User: How does this 77-residue minibinder sit on its target, a septum formation family protein from Cellulomonas dongxiuzhuiae?

Target, possibly a single domain: MERTSRTRRGTPPRGLRRPGAPVLAAVVALGVTGCSWFGGDGTTSTQVLELDVGDCVVTPEEVQAELTDVSTVPCDTTHQMEVYALVPDALDGPDAYPGADALTAFADGACAERFADYVGVDYRDSALFFTYLLPSTRGWSEGDTTVTCLATTTGEPLTASVAGSER

Starting binder: VDLDELDPKDDDFQEKAREYIEEMIERLRELMDDDDDDGGGGLFNVKHFLQQFEETEDNEQLYEFILIFQMQIASLQ

Folding the sequences together gives this model.
Amino acid sequence: MERTSRTRRGTPPRGLRRPGAPVLAAVVALGVTGCSWFGGDGTTSTQVLELDVGDCVVTPEEVQAELTDVSTVPCDTTHQMEVYALVPDALDGPDAYPGADALTAFADGACAERFADYVGVDYRDSALFFTYLLPSTRGWSEGDTTVTCLATTTGEPLTASVAGSER
Amino acid sequence: VDLDELDPKDDDFQEKAREYIEEMIERLRELMDDDDDDGGGGLFNVKHFLQQFEETEDNEQLYEFILIFQMQIASLQ
Repeated sequence: MERTSRTRRGTPPRGLRRPGAPVLAAVVALGVTGCSWFGGDGTTSTQVLELDVGDCVVTPEEVQAELTDVSTVPCDTTHQMEVYALVPDALDGPDAYPGADALTAFADGACAERFADYVGVDYRDSALFFTYLLPSTRGWSEGDTTVTCLATTTGEPLTASVAGSER
Repeated sequence: VDLDELDPKDDDFQEKAREYIEEMIERLRELMDDDDDDGGGGLFNVKHFLQQFEETEDNEQLYEFILIFQMQIASLQ
């Protein structure tokens, strides 16, 4: 049964892991990557505009005048929020900033209707809550029209993704 | 009460935290021109929020709750 030889196969010869694979080294040369490693525990400083669905977010210890960056961690590391939806072109993306009232009303509806598809249960029946991050007036003028929907708690820590959790 | 005056280890933390939260809720209502539609599912459901806050006895958990609120307020700027 020569075809069974793969049962032990999983260990490439050491020569195959050439550090000279420049593509890998180039990724590492994201010396940028080195900067991200300063988290030490997987914590990364992420711009709000660059958040993706499934990102797990830690609350900042200090909130400055404008929230442009947040800390993200692996979802199995203690965190407080999880991005569950990105809603681009809020209110059809008008050129003029629509105002906080209009954006809040939009986001409340948009995030509420997307919650169950991600978490697995309607928000009114969930042990979780949602909140959202709105585009600022300055961000809007620069083309940011995206509402970021965040699943959260009343301070109870999360230690896993809430996707499909039905919590 | 200022955020930097809140220390979960202080004996008066619960009193200060409640005062801070109530002030922040009033700020939110002013920014959002609060009205009849405050029954949404977010943290803006003030009655549910205050009830959960009062039922939570862990000061560190309450402090994290305050920080979540601050993130949302900052996004409205």

Advisor: It has no reliably predicted position on the target. All structures and outcomes here are computed, not measured. Each candidate is built on, and compared with, the best design so far, called the reference.

User: Is p.Ser75Tyr predicted to bind more tightly or more loosely than the start?

Advisor: More tightly. A defined pose emerges, with Tyr75, in the binder's third helix, lying against target Val48, Leu67, Leu133 and Leu134 and hydrogen-bonding to Asp144. The ring probably covers a hydrophobic patch that serine is too small to fill. This becomes the reference.

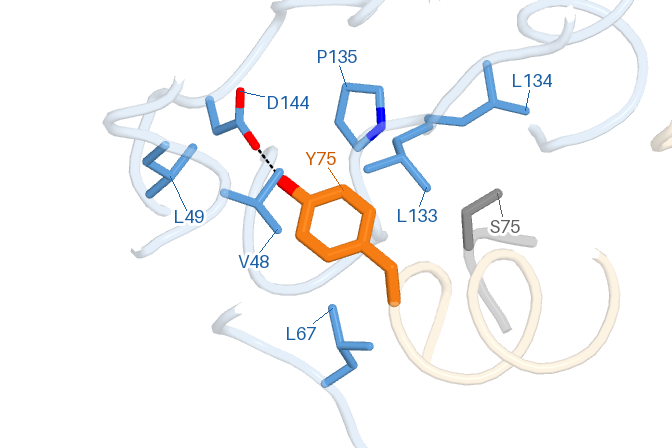
The p.Ser75Tyr swap near target Val48, Leu67, Leu133, Leu134 and Asp144, with the old side chain gray, the new one orange and target residues blue. Each close-up shows one of several predicted models, with close polar atoms joined by dashes; only those that persist from model to model count as bonds in the text.

User: True or false: p.Leu76Tyr would boost affinity.

Advisor: False; predicted affinity falls sharply. Binder Leu76 only grazes target Tyr97, Ala100 and the Leu134 to Ser136 loop, and with tyrosine the pose becomes uncertain. The ring may be too bulky here.

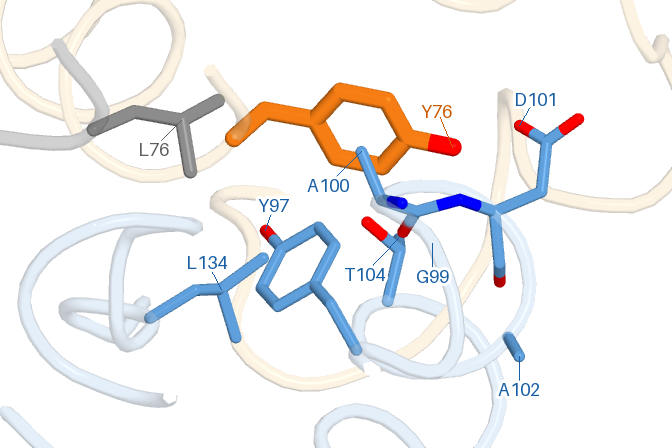
The p.Leu76Tyr variant overlaid on the earlier pose, near target Tyr97, Ala100 and Leu134.

User: Does p.Phe44Met reduce affinity?

Advisor: Yes, it is predicted to. Phe44, in the binder's second helix, just brushes target Thr104 and Tyr132, yet methionine leaves no dependable pose. Such light contacts do not explain the loss.

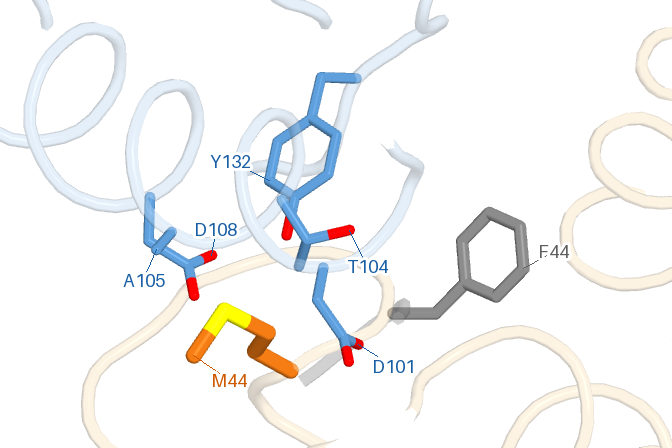
The p.Phe44Met variant overlaid on the earlier pose, near target Thr104, Asp108 and Tyr132.

User: Is p.Asp4His/p.His48Phe bad news for binding?

Advisor: Yes, modelled binding suffers. Binder Asp4, in a loop, skims target Val63, and binder His48, in the second helix, skims target Phe129. After the swaps the placement is unreliable, and neither can be blamed individually.

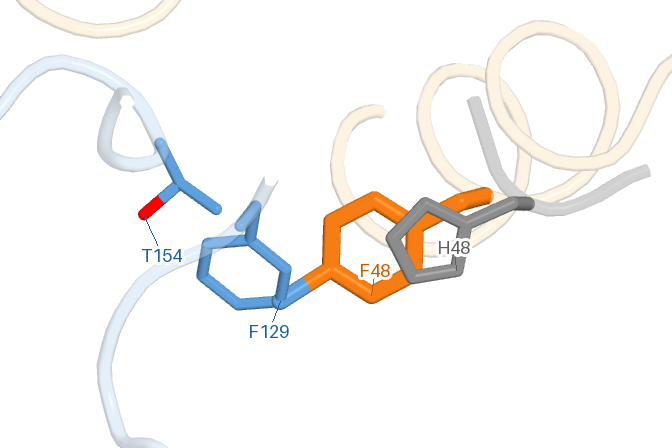
The p.His48Phe swap near target Phe129 and Thr154.

User: Characterise the effect of p.Phe44Leu.

Advisor: Unfavourable in the prediction. Phe44's faint contacts with target Thr104 and Tyr132 again give way to an unsettled pose. With methionine also falling short, hydrophobicity alone seems insufficient here.

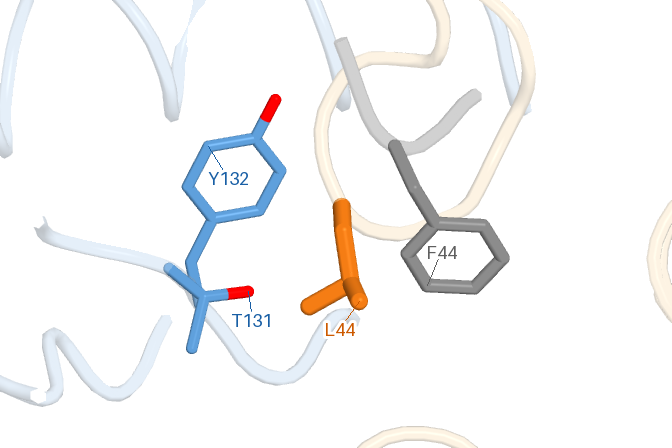
The p.Phe44Leu swap near target Thr131 and Tyr132.

User: Against the reference, is p.Gly39Leu/p.Phe44Tyr tighter or looser?

Advisor: Looser, by prediction. Binder Gly39 sits in a loop without lasting target contact, and tyrosine retains a ring at 44, but the pair yields no trustworthy pose. The contacts offer no clear cause, and the reference still carries only p.Ser75Tyr.

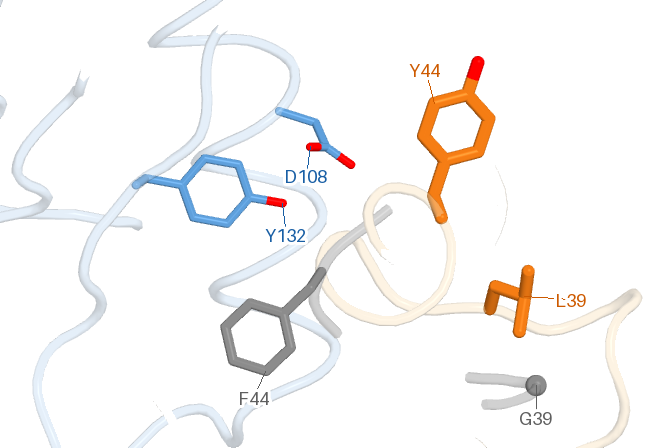
The p.Gly39Leu/p.Phe44Tyr variant overlaid on the earlier pose, near target Asp108 and Tyr132.

User: True or false: p.Ala74Asn would raise affinity.

Advisor: False; computed affinity stays about level. In the binder's third helix, Ala74 rests on target Glu66 and Leu67, with a backbone-to-backbone hydrogen bond to the latter. Asparagine instead bonds to the backbone of target Gln64 and touches Ala65, while binder Leu76 gains contact with target Ala100. It looks like an even trade, and alanine stays.

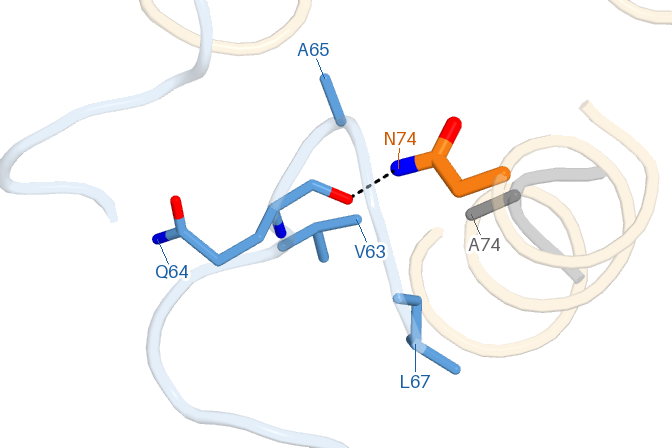
The p.Ala74Asn swap near target Gln64, Ala65 and Leu67, with the old binder overlaid on the new pose.

User: Does p.Gly41Pro/p.Gly42Leu/p.Leu76Gln lower affinity?

Advisor: No, predicted affinity rises. The two binder glycines, at the start of the second helix, offer little contact. Pro41 now nestles against target Asp108, Ala112, Tyr123 and Phe130, while Leu42 meets Tyr132 and hydrogen-bonds through its backbone to Asp108. Binder Gln76 replaces leucine's glancing contacts with a hydrogen bond to target Tyr97 and packing on Leu134.

Binder Phe44 also settles onto target Tyr123 and Arg124, and binder Asn45 onto Phe129, though binder Met32 and Ala74 leave target Asp101 and Leu67, respectively. Replacing flexible glycines may steady the helix, but the credit is shared, and all three swaps enter the reference.

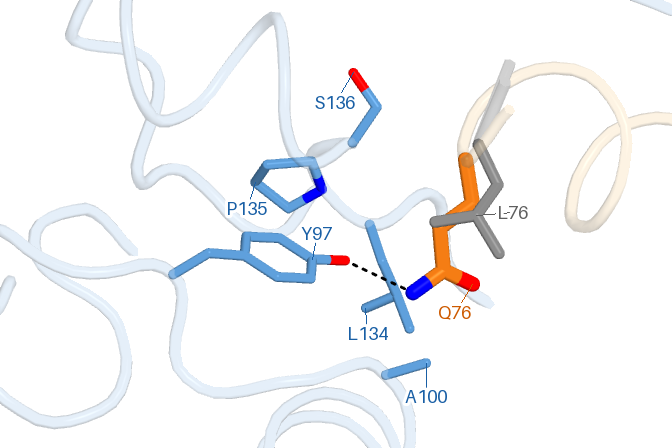
The p.Leu76Gln swap near target Tyr97, Leu134 and Ser136.

User: Does p.Gln77Val spell trouble for binding?

Advisor: Yes, binding is expected to weaken. Gln77, the binder's terminal residue, lightly touches target Ala65, Glu66 and Ser136, whereas valine makes no sustained contact. Binder Gln76 also loses its bond to target Tyr97, and binder Ala74 and Phe65 part from target Glu66 and Thr154. A longer polar side chain may suit these polar surroundings better.

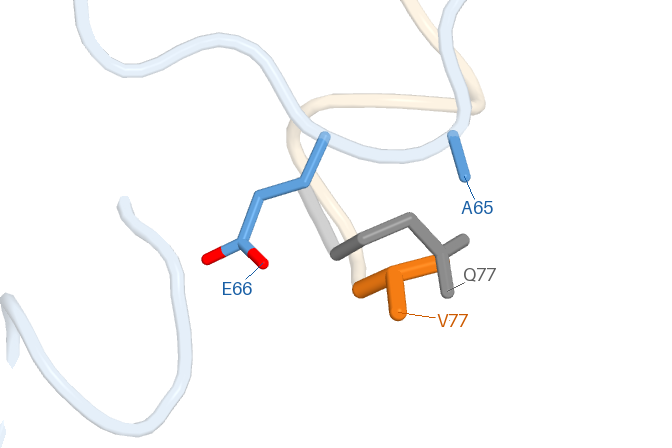
The p.Gln77Val swap near target Ala65 and Glu66.

User: How would you characterise p.Gln76Ala?

Advisor: Unfavourable: predicted binding drops. Alanine cannot make glutamine's hydrogen bond to target Tyr97 and only grazes Leu134 and Ser136. This isolates a contribution from binder Gln76, which plausibly supplies reach and polarity without tyrosine's bulk.

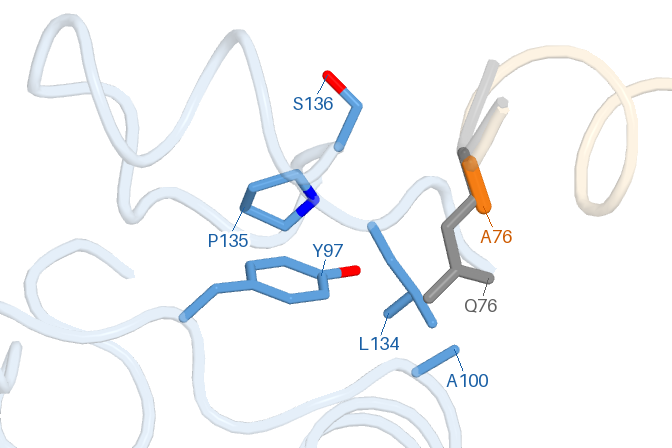
The p.Gln76Ala swap near target Tyr97, Leu134 and Ser136.

User: Is p.His48Lys a tighter or a looser binder than the reference?

Advisor: Tighter, in the model. Binder His48 leans on target Phe129. Lysine keeps that contact and adds hydrogen bonds to the backbone of target Tyr123, Ser126 and Leu128, probably because its long chain delivers a charged amine to their carbonyl oxygens.

Elsewhere, binder Glu64 switches its hydrogen bond from target Thr59 to the Gly155 backbone, binder Met71 gains target Leu133, and binder Phe49 leaves target Thr154. Lys48 is carried forward.

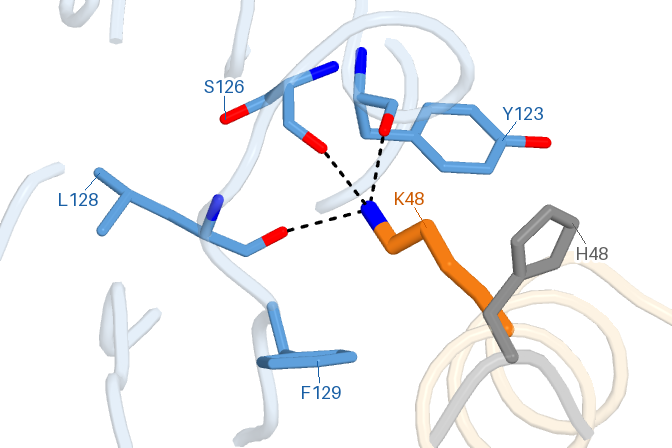
The p.His48Lys swap near target Tyr123, Ser126, Leu128 and Phe129.

User: True or false: p.Gly39Leu/p.Phe44Tyr would boost affinity on this reference.

Advisor: True, predicted affinity goes up, although the same pair hurt earlier. Binder Leu39 makes no lasting contact, and Tyr44 lies on target Tyr123 and Arg124 just as phenylalanine does. The gains are indirect: binder Asn45 and Gln72 hydrogen-bond to the backbone of target Phe130 and Tyr132, respectively, while binder Met71 loses target Leu133.

Perhaps the pair helps only once the second helix is anchored, though the contacts do not show which swap matters. Both join the reference.

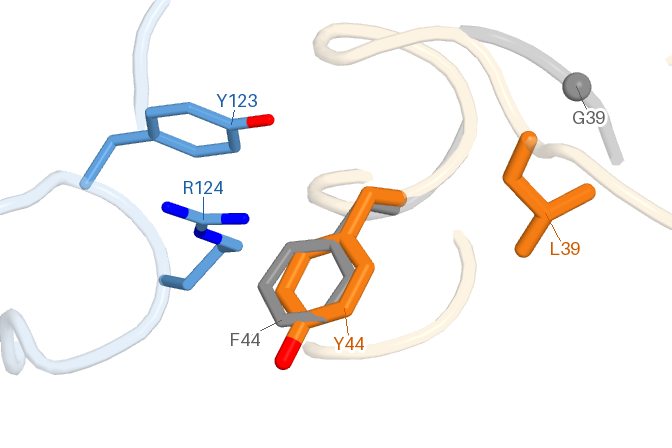
The p.Gly39Leu/p.Phe44Tyr candidate near target Tyr123 and Arg124.

User: Does p.Asn45Gln/p.Phe49Arg reduce affinity?

Advisor: Yes, the predicted drop is large. In the binder's second helix, Gln45 keeps asparagine's contacts with target Phe129 and Phe130 and adds Tyr123. Arg49 stays on target Phe129, reaches Thr154 and hydrogen-bonds to Thr152, and binder Gln72 bonds to target Thr131.

However, binder Lys48 loses its bonds to target Tyr123 and Leu128, and binder Leu42 leaves target Tyr132. The new contacts seem to come at the expense of more valuable ones.

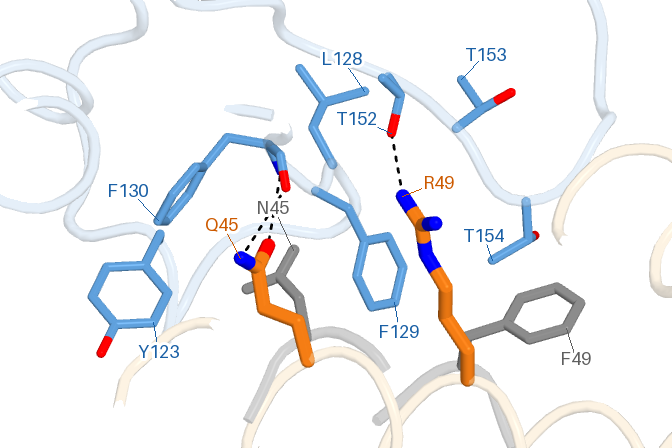
The p.Asn45Gln/p.Phe49Arg candidate near target Tyr123, Phe129, Phe130, Thr152 and Thr154.

User: Is p.Phe49Arg/p.Glu64His/p.Met71Ile bad news?

Advisor: Yes, modelled binding suffers badly. In the reference, binder Phe49 rests on target Phe129. In the third helix, Glu64 touches target Thr59 and Thr154 and bonds to the Gly155 backbone, while Met71 fits against target Pro60, Leu67 and Met81. With all three replaced, no credible pose remains, so the blame cannot be divided.

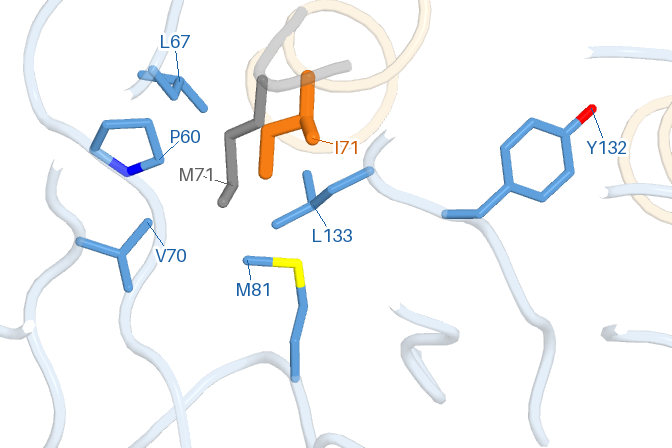
The p.Met71Ile swap near target Pro60, Leu67 and Met81.

User: Characterise p.Phe49Arg on its own.

Advisor: Strongly unfavourable, by prediction. Arginine trades target Phe129 for Thr154. Binder Tyr44 loses target Tyr123, and binder Asn45 loses both its packing and its hydrogen bond with target Phe130. New contacts from binder Gln61, Glu64 and Gln72 do not compensate.

Phenylalanine's ring probably helps seat the second helix in a way arginine cannot. This swap alone could account for the steep losses in both combinations containing it.

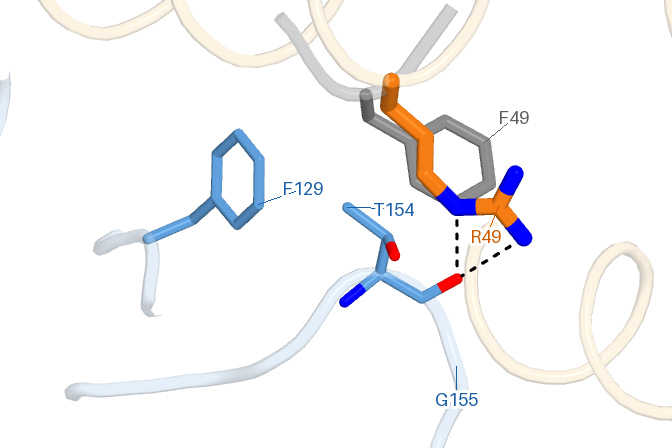
The p.Phe49Arg swap near target Phe129, Thr154 and Gly155.

User: Is p.Asn45Gln/p.Gln52Ile/p.Gln61Ala tighter or looser than the reference?

Advisor: Looser, as computed. Binder Gln45 again adds target Tyr123, and Ile52 sits more firmly on target Phe129 than glutamine does. But binder Ala61, in the third helix, gives up glutamine's hydrogen bond to target Thr154 and only skims Thr154 and Gly155.

Binder Lys48 gains a bond to the target Arg124 backbone but loses those to Tyr123 and Leu128, and binder Leu42 leaves target Tyr132. Both Gln45 candidates share these losses, hinting that the longer side chain shifts the helix, though it is never tested alone.

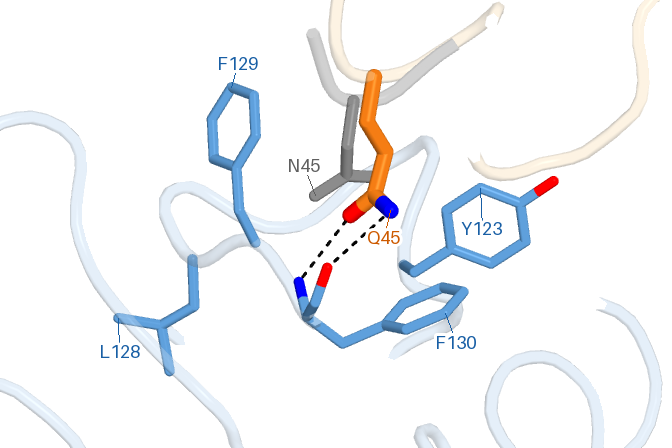
The p.Asn45Gln swap near target Tyr123, Leu128, Phe129 and Phe130.

User: Which design comes out best overall?

Advisor: The one carrying p.Gly39Leu/p.Gly41Pro/p.Gly42Leu/p.Phe44Tyr/p.His48Lys/p.Ser75Tyr/p.Leu76Gln. It has a confidently modelled interface and far better predicted binding than the start.

Its sequence: VDLDELDPKDDDFQEKAREYIEEMIERLRELMDDDDDDLGPLLYNVKKFLQQFEETEDNEQLYEFILIFQMQIAYQQ

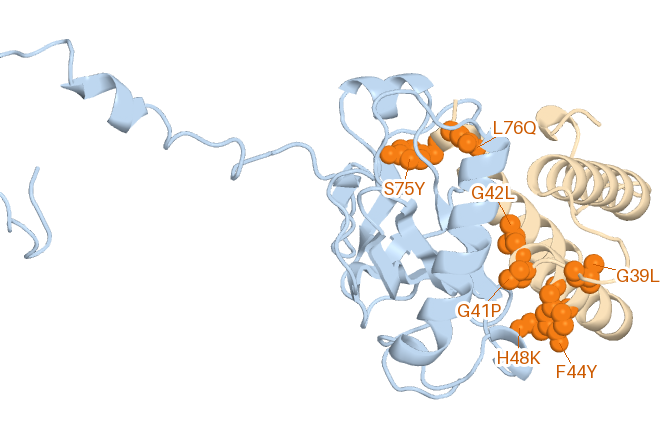
The whole final complex, with the target pale blue, the binder pale orange and side chains that differ from the start as orange spheres.

User: So what does this target want from a binder?

Advisor: The predictions favour two helices pairing hydrophobic packing with well-placed hydrogen bonds, many to the target's backbone. On the binder's third helix, they favour tyrosine at 75 to cover target Val48, Leu67, Leu133 and Leu134 and reach Asp144, with glutamine at 76 for target Tyr97. Binder Gln61, Glu64, Met71 and Gln72 add support, though their individual worth is untested.

On the second helix, they favour lysine at 48 for the backbone of target Tyr123, Ser126 and Leu128, and phenylalanine at 49 for target Phe129. Binder Pro41 and Leu42 near target Asp108, a ring at 44 against target Tyr123 and Arg124, and the short amide of Asn45 by target Phe130 complete that face, on less direct evidence.

They most strongly disfavour arginine at binder position 49 and tyrosine at 76, and also disfavour alanine at 76, valine at 77 and, on an early reference, methionine or leucine at 44. Above all, they argue against gaining a local contact by dislodging the anchors around it.